Side-chain changes in a minibinder against neutral metalloproteinase

The target is neutral metalloproteinase: MGNHACFCTIVPPHMVDALAQADDPELREMGLQTQELSHQQRQQRVQTVPAAPTVAAMEAATDRPDRTVFDARQGSDLPGNRIRGEQDPPSADPADNQAYDSLGATFTFYYEVFQRRSIDNAGLPLNATVHYGQNFNNAFWNGEQMVFGDGDRRTLQNFTGCLDVIAHELTHGVTQYSGGLDYEGQAGALNESISDVFGSLAKQYALRQTADQADWLIGAGVLGPGIKGVALRSMKEPGTAYNDPLFGKDPQPAVMAHYVNTERDHGGVHINSGIPNYAFYLVADALGGFAWEKAGRIWYQTLTSGSLPSSADFATFAHATTECAHSLFGAGAEEDAVRKAWAQVGVNNNG

The starting minibinder is: MKFTELPLAEQQAQFAEFLRELFAGKSNVDIDLESFAKELISLSAQGDPKNPRLQALYKQLGVVLRKNGVSGPQYVNGFREFVKRKQ

Structure prediction before any mutation:
């Protein structure tokens, strides 16, 4: 099982675990239900093989998205009831339209910036299901489509309203189709970091923000009312996104000296992703301008080059980004920024 | 000309040839590619994407792709390049 054909979620397991262990019995029950549905989805993915793309899909134009939004009606059967495709008017339900628009914005980002034709670079249809489960406190890419819970609206909410969440999850698909990264240990933390990087860049692109205008937050607006925090993660200041009695303190490290050794979360893939997230932020901040033009291009070429092993650790990835910076821009400010960023986070890139 | 605008027999022949190229050198191909392509294209041309047999054929093809390490992009891009070469 080299590639995760695979259940990749936006909310880290330690936050869902906190809900499942909450003193409030209603929150605890909803956390346990989220854990159970997540477990069921992982088992279904392991046991199934997706159908081949149809002849019609392979013949379709690849310079524009082919989107379809479905409604699970708070059930767990996927994809659910079809609500809106490319030829349909907007729905009366804001969640449908948010999912539809964010799929489009993510497609446009990848197409206009990287000349990438959907997440598989071959025009893959972009399907999303909204209203999955009852108070389901997550959103995920299941290897074939986006799936959005509504959250419990007390602790977690608004998954369809956050472009960076959708782009994060679709980037797991991009990684999957680019050779993959194992979903464990440092490779898994890189896998998560790549999704956060391009999630942030898709948001920056849609908003036409320069690196210094961006908030570098992942999931701003996902935390419910009364939760003490601003987002699920901060790339600019890992470990500062929240500090709340229910969820605890954001555990993400910014540097290797604070790397978290754990067996939970596939070796802490949503935790240790803070280190490469901070490295990317440092590159983007040093170079200025629009982060997708240089820093993002370096990371994208590194991911899609075909030479990155699926088991890459941070040092391997750091070396690969440095080599891509040199290949794209020559010796100079770009390569220097990459080397300095990895050194600052304590990752050896002497490759 | 689009692949689906070709005469049905030519679509069938070309799709069979495409699958033969795609699986060249692969050892886990447990379907008869010519008859598989003929049936799949015949049903596809009828215009009912929800036809249960057609869905089963695409599911079966997905299994054969996986067994032989052929990725989705290899399949899709391979088809597009194949069609271009036939023009």
């Amino acid at each position: 099982m080299g590639n995760h054909a695979c259940f990749c979620t936006i909310v880290p397991p330690h936050m869902v675990d906190a809900l499942a262990q909450a003193d409030d019995p209603e929150l605890r029950e909803m956390g346990l239900q989220t854990q159970e549905l997540s477990h069921q989805q992982r088992q279904q993915r392991v046991q199934t093989v997706p159908a081949a793309p149809t002849v019609a899909a392979m013949e379709a134009a690849t310079d524009r998205p082919d989107r379809t939004v479905f409604d699970a009606r708070q059930g767990s059967d996927l994809p659910g009831n079809r609500i809106r495709g490319e030829q349909d008017p907007p729905s009366a339900d804001p969640a449908d339209n948010q999912a539809y628009d964010s799929l489009g914005a993510t497609f446009t980002f990848y197409y206009e910036v990287f000349q990438r034709r959907s997440i598989d670079n071959a025009g893959l249809p972009l399907n999303a299901t909204v209203h999955y489960g009852q108070n389901f406190n997550n959103a995920f890419w299941n290897g074939e489509q986006m799936v959005f819970g509504d959250g419990d609206r007390r602790t977690l909410q608004n998954f369809t309203g956050c472009l960076d969440v959708i782009a994060h999850e679709l980037t797991h698909g991009v990684t999957q189709y680019s050779g993959g990264l194992d979903y464990e240990g440092q490779a898994g933390a890189l896998n998560e970091s790549i999704s956060d990087v391009f999630g942030s860049l898709a948001k920056q692109y849609a908003l036409r923000q320069t690196a210094d205008q961006a908030d570098w937050l992942i999931g701003a607006g996902v935390l419910g009312p009364g939760i003490k925090g601003v987002a699920l993660r901060s790339m600019k200041e890992p470990g500062t996104a929240y500090n709340d009695p229910l969820f605890g303190k954001d555990p993400q490290p910014a540097v290797m000296a604070h790397y978290v050794n754990t067996e939970r979360d596939h070796g802490g893939v949503h935790i240790n992703s803070g280190i490469p997230n901070y490295a990317f932020y440092l590159v983007a901040d040093a170079l200025g301008g629009f982060a997708w033009e240089k820093a993002g291009r370096i990371w994208y070429q590194t991911l899609t080059s075909g030479s990155l092993p699926s088991s890459a650790d941070f040092a391997t990835f750091a070396h690969a980004t440095t080599e891509c910076a040199h290949s794209l821009f020559g010796a100079g400010a770009e390569e220097d920024a990459v080397r300095k960023a990895w050194a600052q986070v304590g990752v050896n890139n002497n490759g | 000309m689009k692949f689906t605008e070709l005469p049905l027999a030519e679509q069938q022949a070309q799709f069979a040839e495409f699958l033969r190229e795609l699986f060249a050198g692969k050892s886990n191909v447990d379907i008869d590619l010519e008859s598989f392509a003929k049936e799949l294209i015949s049903l596809s041309a009828q215009g009912d994407p929800k036809n249960p047999r057609l869905q089963a054929l695409y599911k079966q093809l997905g299994v054969v792709l996986r067994k032989n390490g052929v990725s989705g992009p290899q399949y899709v891009n391979g088809f597009r390049e194949f069609v271009k070469r036939k023009q």

All structures and effects on binding described here come from a computer model's assessment of the interface, not from measurement.

The first step makes F79H in the starting design, our initial reference, and computed binding goes down. The binder's Phe79, in helix 4, rests against target Met58, whereas the histidine variant cannot be placed reliably. A smaller, more polar ring is probably a poorer partner for methionine.

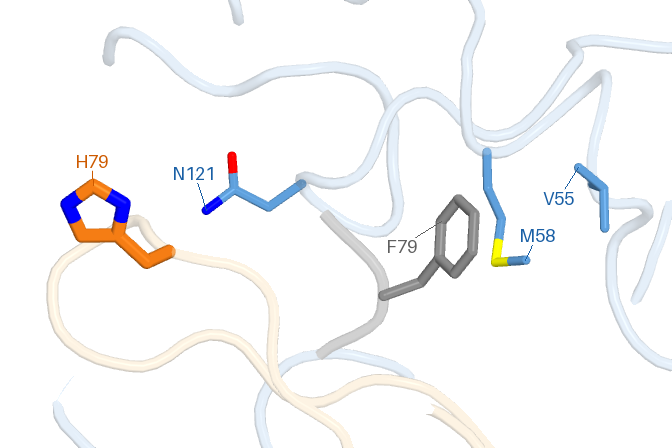
F79H is overlaid on the reference pose, with the old side chain gray, the new one orange, and target Val55, Met58 and Asn121 blue. Only one of the repeated predictions is pictured each time, with dashes for its possible hydrogen bonds; only those that persist from model to model count as bonds in the text.

Y75R+F79M is expected to reduce affinity greatly. In the reference, Tyr75 of helix 4 lies against target Ala52, Pro53 and Met58 and hydrogen-bonds to the Pro53 backbone. The variant has no dependable pose, perhaps because this nonpolar patch loses both aromatic rings at once.

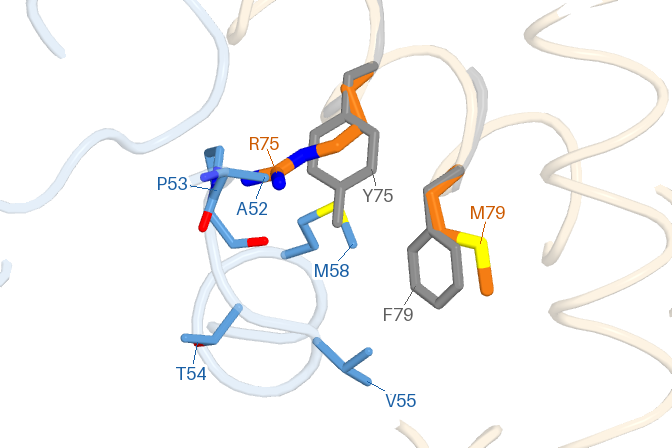
Y75R+F79M is overlaid on the reference pose beside target Ala52, Pro53, Val55 and Met58.

With K2E+Y75S, computed binding again falls sharply, and the model finds no convincing placement. Serine cannot cover the surface that Tyr75 did. In the binder's N-terminal loop, Lys2 grazes target Glu59, which might repel a glutamate. Either change could be responsible.

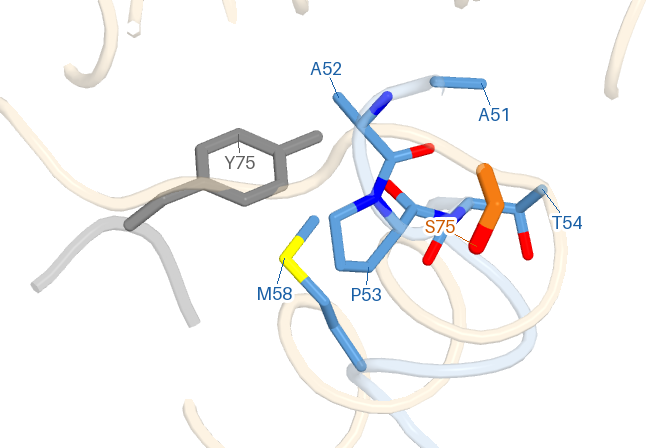
Y75S is overlaid on the reference pose near target Ala52, Pro53 and Met58.

L40F, in helix 2, lowers computed binding. Both side chains only brush target Val55, but the binder shifts. Its Ser71 and Pro73 reach target Thr304, while its Tyr58 loses a backbone hydrogen bond to target Ala52 and its Leu61 loses contact there too. The trade appears unfavorable.

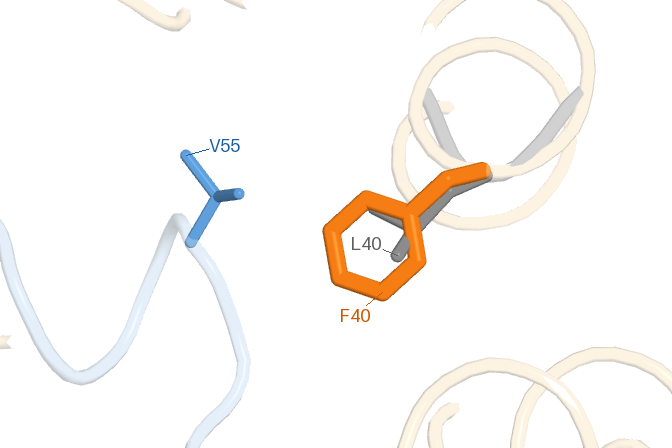
L40F is shown beside target Val55, with the reference overlaid on the new pose.

K2V+Y75P is expected to reduce affinity. Position 2 stays marginal, and Pro75 keeps only a faint contact with target Met58 as the pose shifts. Proline lacks tyrosine's reach and hydroxyl, a plausible cost, although this step does not separate the changes.

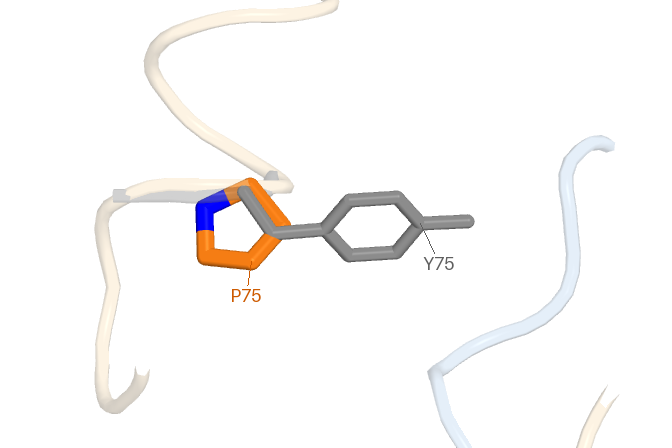
Y75P is shown with the reference overlaid on the new pose.

K2R+Y58N sends computed binding up sharply and becomes the reference. Arg2 now leans on target Glu59, suiting its length and positive charge. In helix 3, Asn58 keeps the backbone hydrogen bond to target Ala52 but gives up tyrosine's packing along Ala52 to Thr54 and its bond to the Val55 backbone. Elsewhere, binder Arg66 and Ser71 gain hydrogen bonds to the backbones of target Gly179 and Thr304. A smaller residue may let the binder settle better, but the credit belongs to the pair.

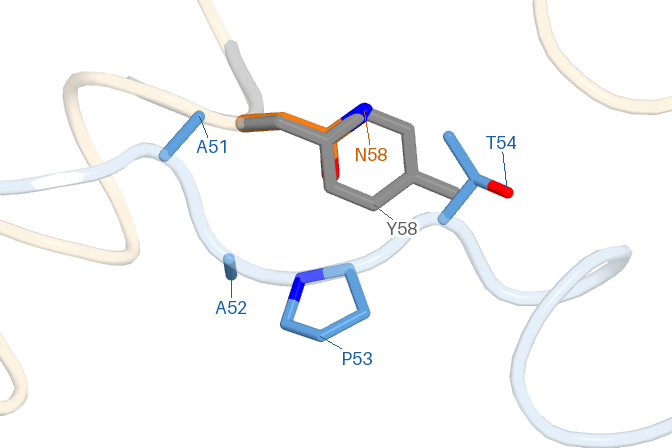
Y58N is shown along target Ala51 to Thr54, with the earlier binder overlaid on the new pose.

A large drop in computed binding follows F15D, in helix 1. Phe15 sits against target Val55, which aspartate hardly reaches. A short, charged group probably suits this hydrophobic spot poorly.

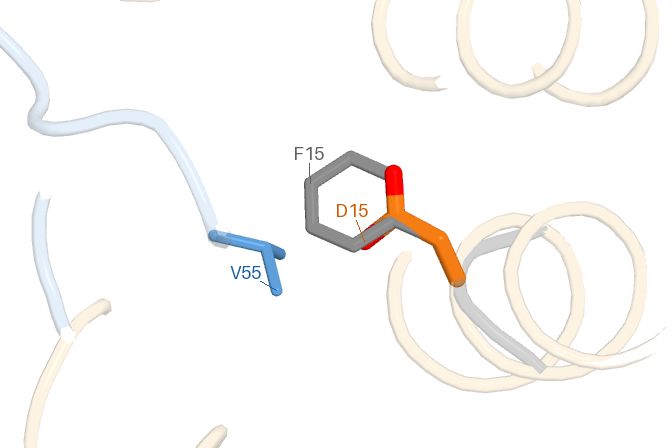
F15D is shown beside target Val55, with the reference overlaid on the new pose.

R2Y+I41V leaves computed binding about level, so the reference stands. Tyrosine lies against target Glu59 as arginine did, suggesting that position 2 accepts another long side chain. Ile41, in helix 2, had only a glancing contact with target Val55 to lose.

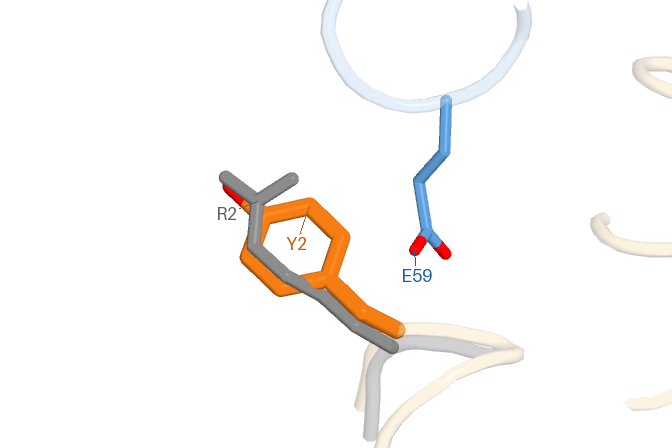
R2Y is shown next to target Glu59.

Under R2S+F79K, computed binding goes down. The binder adopts a different pose, with Ser2 meeting target Gln87 instead of Glu59. Lys79 finds no stable partner, whereas Phe79 covered target Val55 and Met58, so the loss may partly reflect missing hydrophobic packing.

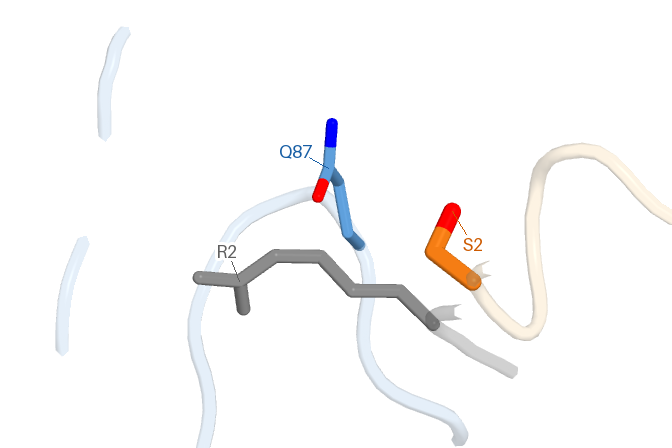
R2S is shown beside target Gln87, with the reference overlaid on the new pose.

R80K, in helix 4, is expected to reduce affinity. Arg80 hydrogen-bonds to the backbones of target Met58 and Asn121 and to the Asn121 side chain. Lysine loses those bonds yet remains near the positive target Arg117. Arginine's branched guanidinium group seems to offset that repulsion in a way a lone amine cannot.

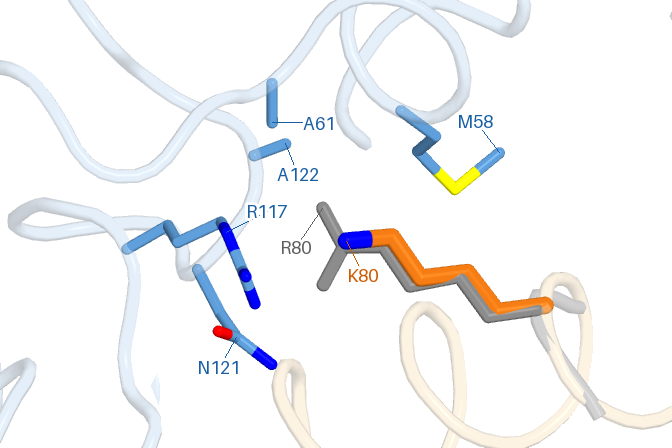
R80K is shown among target Met58, Arg117, Asn121 and Ala122.

P73T+V76Y brings computed binding down steeply. In the reference's helix 4, Pro73 touches target Ser178 and Thr304, and Val76 fits against target Met58 and Asn121. No trustworthy pose emerges for the variant. Tyrosine may be too bulky for valine's place, though threonine could also contribute.

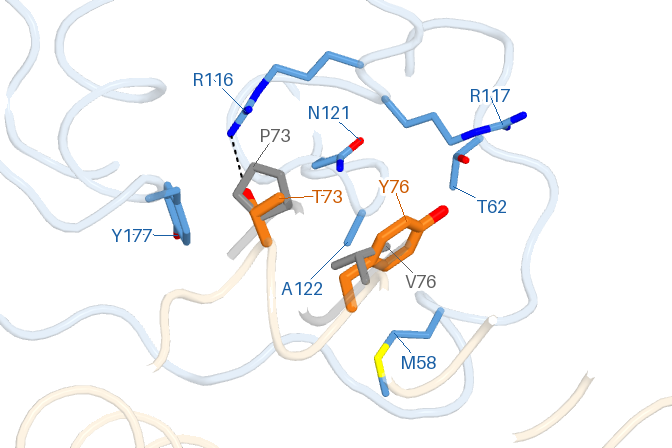
P73T+V76Y is shown with target Met58, Arg116, Asn121 and Tyr177.

P73D is expected to enhance affinity and joins the reference. Aspartate keeps proline's contact with target Thr304, forms a salt bridge with Arg116 and hydrogen-bonds to Ser178. A carboxylate can use the charged and polar partners that proline's ring cannot, which likely explains the gain.

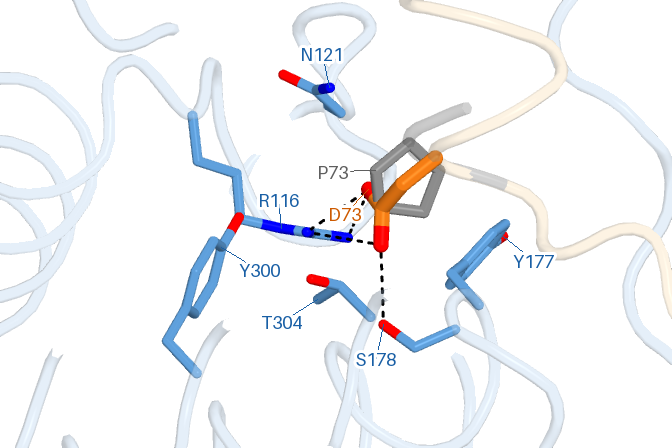
P73D is shown among target Arg116, Tyr177, Ser178 and Thr304.

With R2Y+V76F, computed binding drops a long way. Tyr2 still meets target Glu59, while Phe76 exchanges target Pro53 for Ala122. Binder Arg66 loses its hold on target Gly179, and binder Asp73 comes away from target Thr304. Since R2Y was tolerated in an earlier pair, bulk at position 76 is the likelier cause, though it is not tested alone.

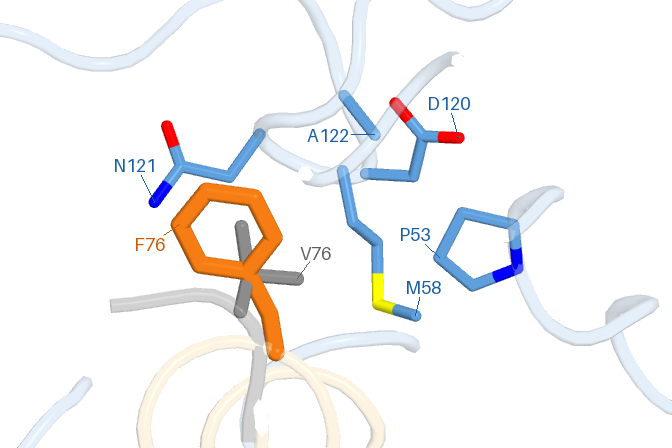
V76F is shown with target Pro53, Met58, Asn121 and Ala122.

F79L is expected to reduce affinity. Leucine still reaches target Val55 and Met58, but binder Tyr75 loses Met58, and other contacts are both gained and lost. Hydrophobicity alone seems insufficient here; the broad, flat ring may help seat helix 4.

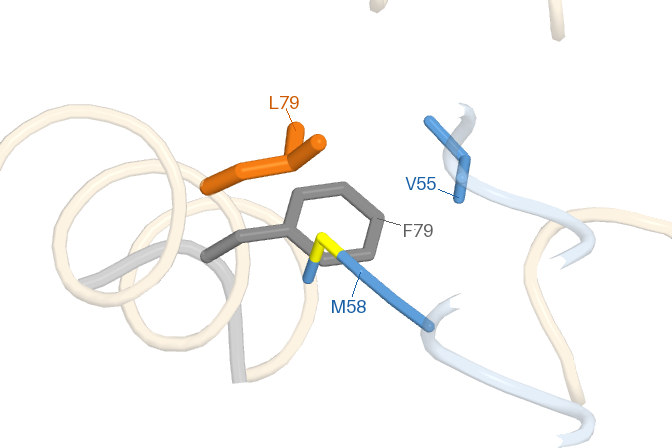
F79L is shown against target Val55 and Met58.

R66Q+G69S makes little difference to computed binding and is not kept. In helix 3, Gln66 retains target Val49 but loses arginine's hydrogen bonds to the Gln176 and Gly179 backbones. Loop residue 69 gives up a faint contact with target Gly306. New contacts from binder Asp73 to target Tyr177 and Ser178 may compensate.

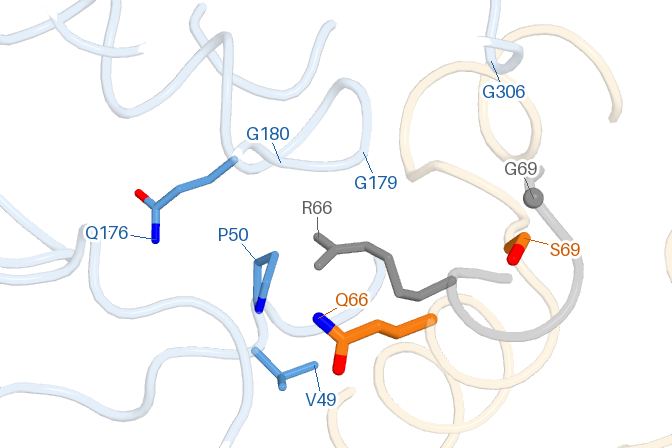
R66Q+G69S is shown with target Val49, Gln176, Gly179 and Gly306.

T4L+F79R is expected to reduce affinity substantially. In the N-terminal loop, Leu4 touches target Glu59 without threonine's hydrogen bonds, and binder Arg2 and Phe3 lose their contacts with it. Arg79 forms a salt bridge to that glutamate but leaves target Val55. The new ion pair apparently cannot repay these losses.

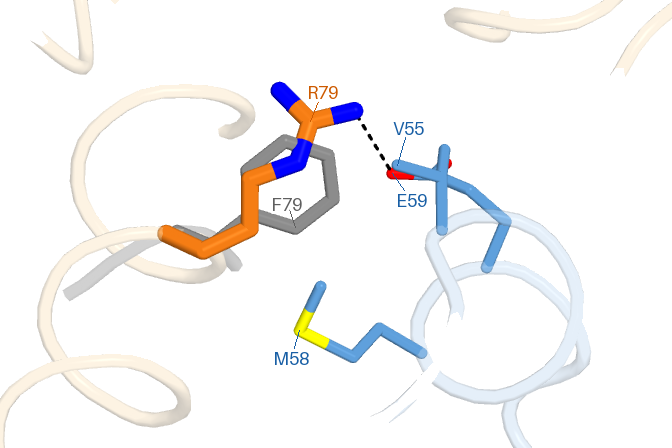
F79R is shown with target Val55, Met58 and Glu59.

With G62A+L65Q, both in helix 3, computed binding goes up, and the pair is carried forward. Ala62 nestles against target Ala51 and Ala52, where glycine only skimmed the loop, while Gln65, like leucine, scarcely reaches Ala52. Binder Asn58 and Val63 gain packing on target Ala52 and Val49, although backbone hydrogen bonds to target Glu59 and Tyr177 are lost. Alanine's methyl may fill a gap and steady the helix, but glutamine's share is unknown.

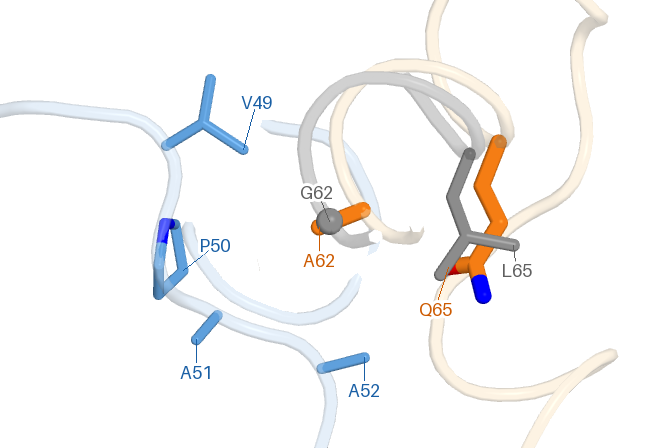
G62A+L65Q is shown along target Val49 to Ala52.

The best design overall carries K2R+Y58N+G62A+L65Q+P73D. Its interface is confidently modelled, and its computed binding is far above that of the start: MRFTELPLAEQQAQFAEFLRELFAGKSNVDIDLESFAKELISLSAQGDPKNPRLQALNKQLAVVQRKNGVSGDQYVNGFREFVKRKQ

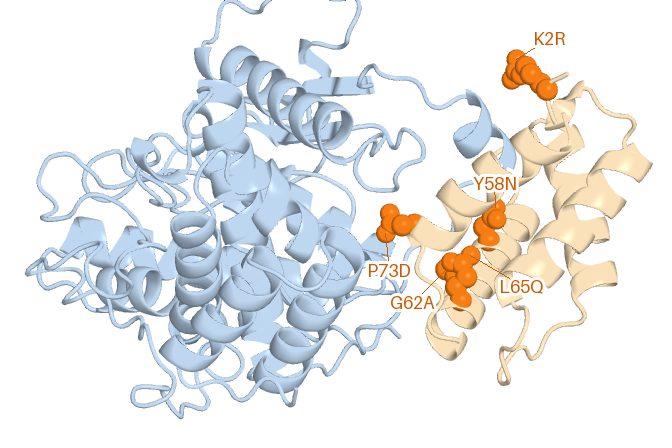
The whole final complex has the target in pale blue, the binder in pale orange and the side chains that differ from the start as orange spheres.

Against this target, the predictions favor nonpolar cover for Ala52, Pro53, Val55 and Met58. The binder supplies it with the rings of Phe3, Phe15, Tyr75 and Phe79 and the compact Val76. Single changes support Phe15 and Phe79 directly, while the evidence for Tyr75 and Val76 comes from pairs. Along the target loop from Val49 to Ala52, the favored design uses modest side chains, Asn58 and Ala62, each introduced alongside another change.

Around that patch, the predictions favor matched polar groups on the binder: aspartate at 73 for target Arg116 and Ser178, arginine at 80 for the backbones of target Met58 and Asn121, and a long side chain at 2 with threonine at 4 for target Glu59. Binder Arg66 appears more replaceable. The changes to avoid are removing the aromatic rings at 15, 75 or 79, putting charge against the nonpolar patch, placing a large ring at 40 or 76, and treating lysine as equivalent to Arg80.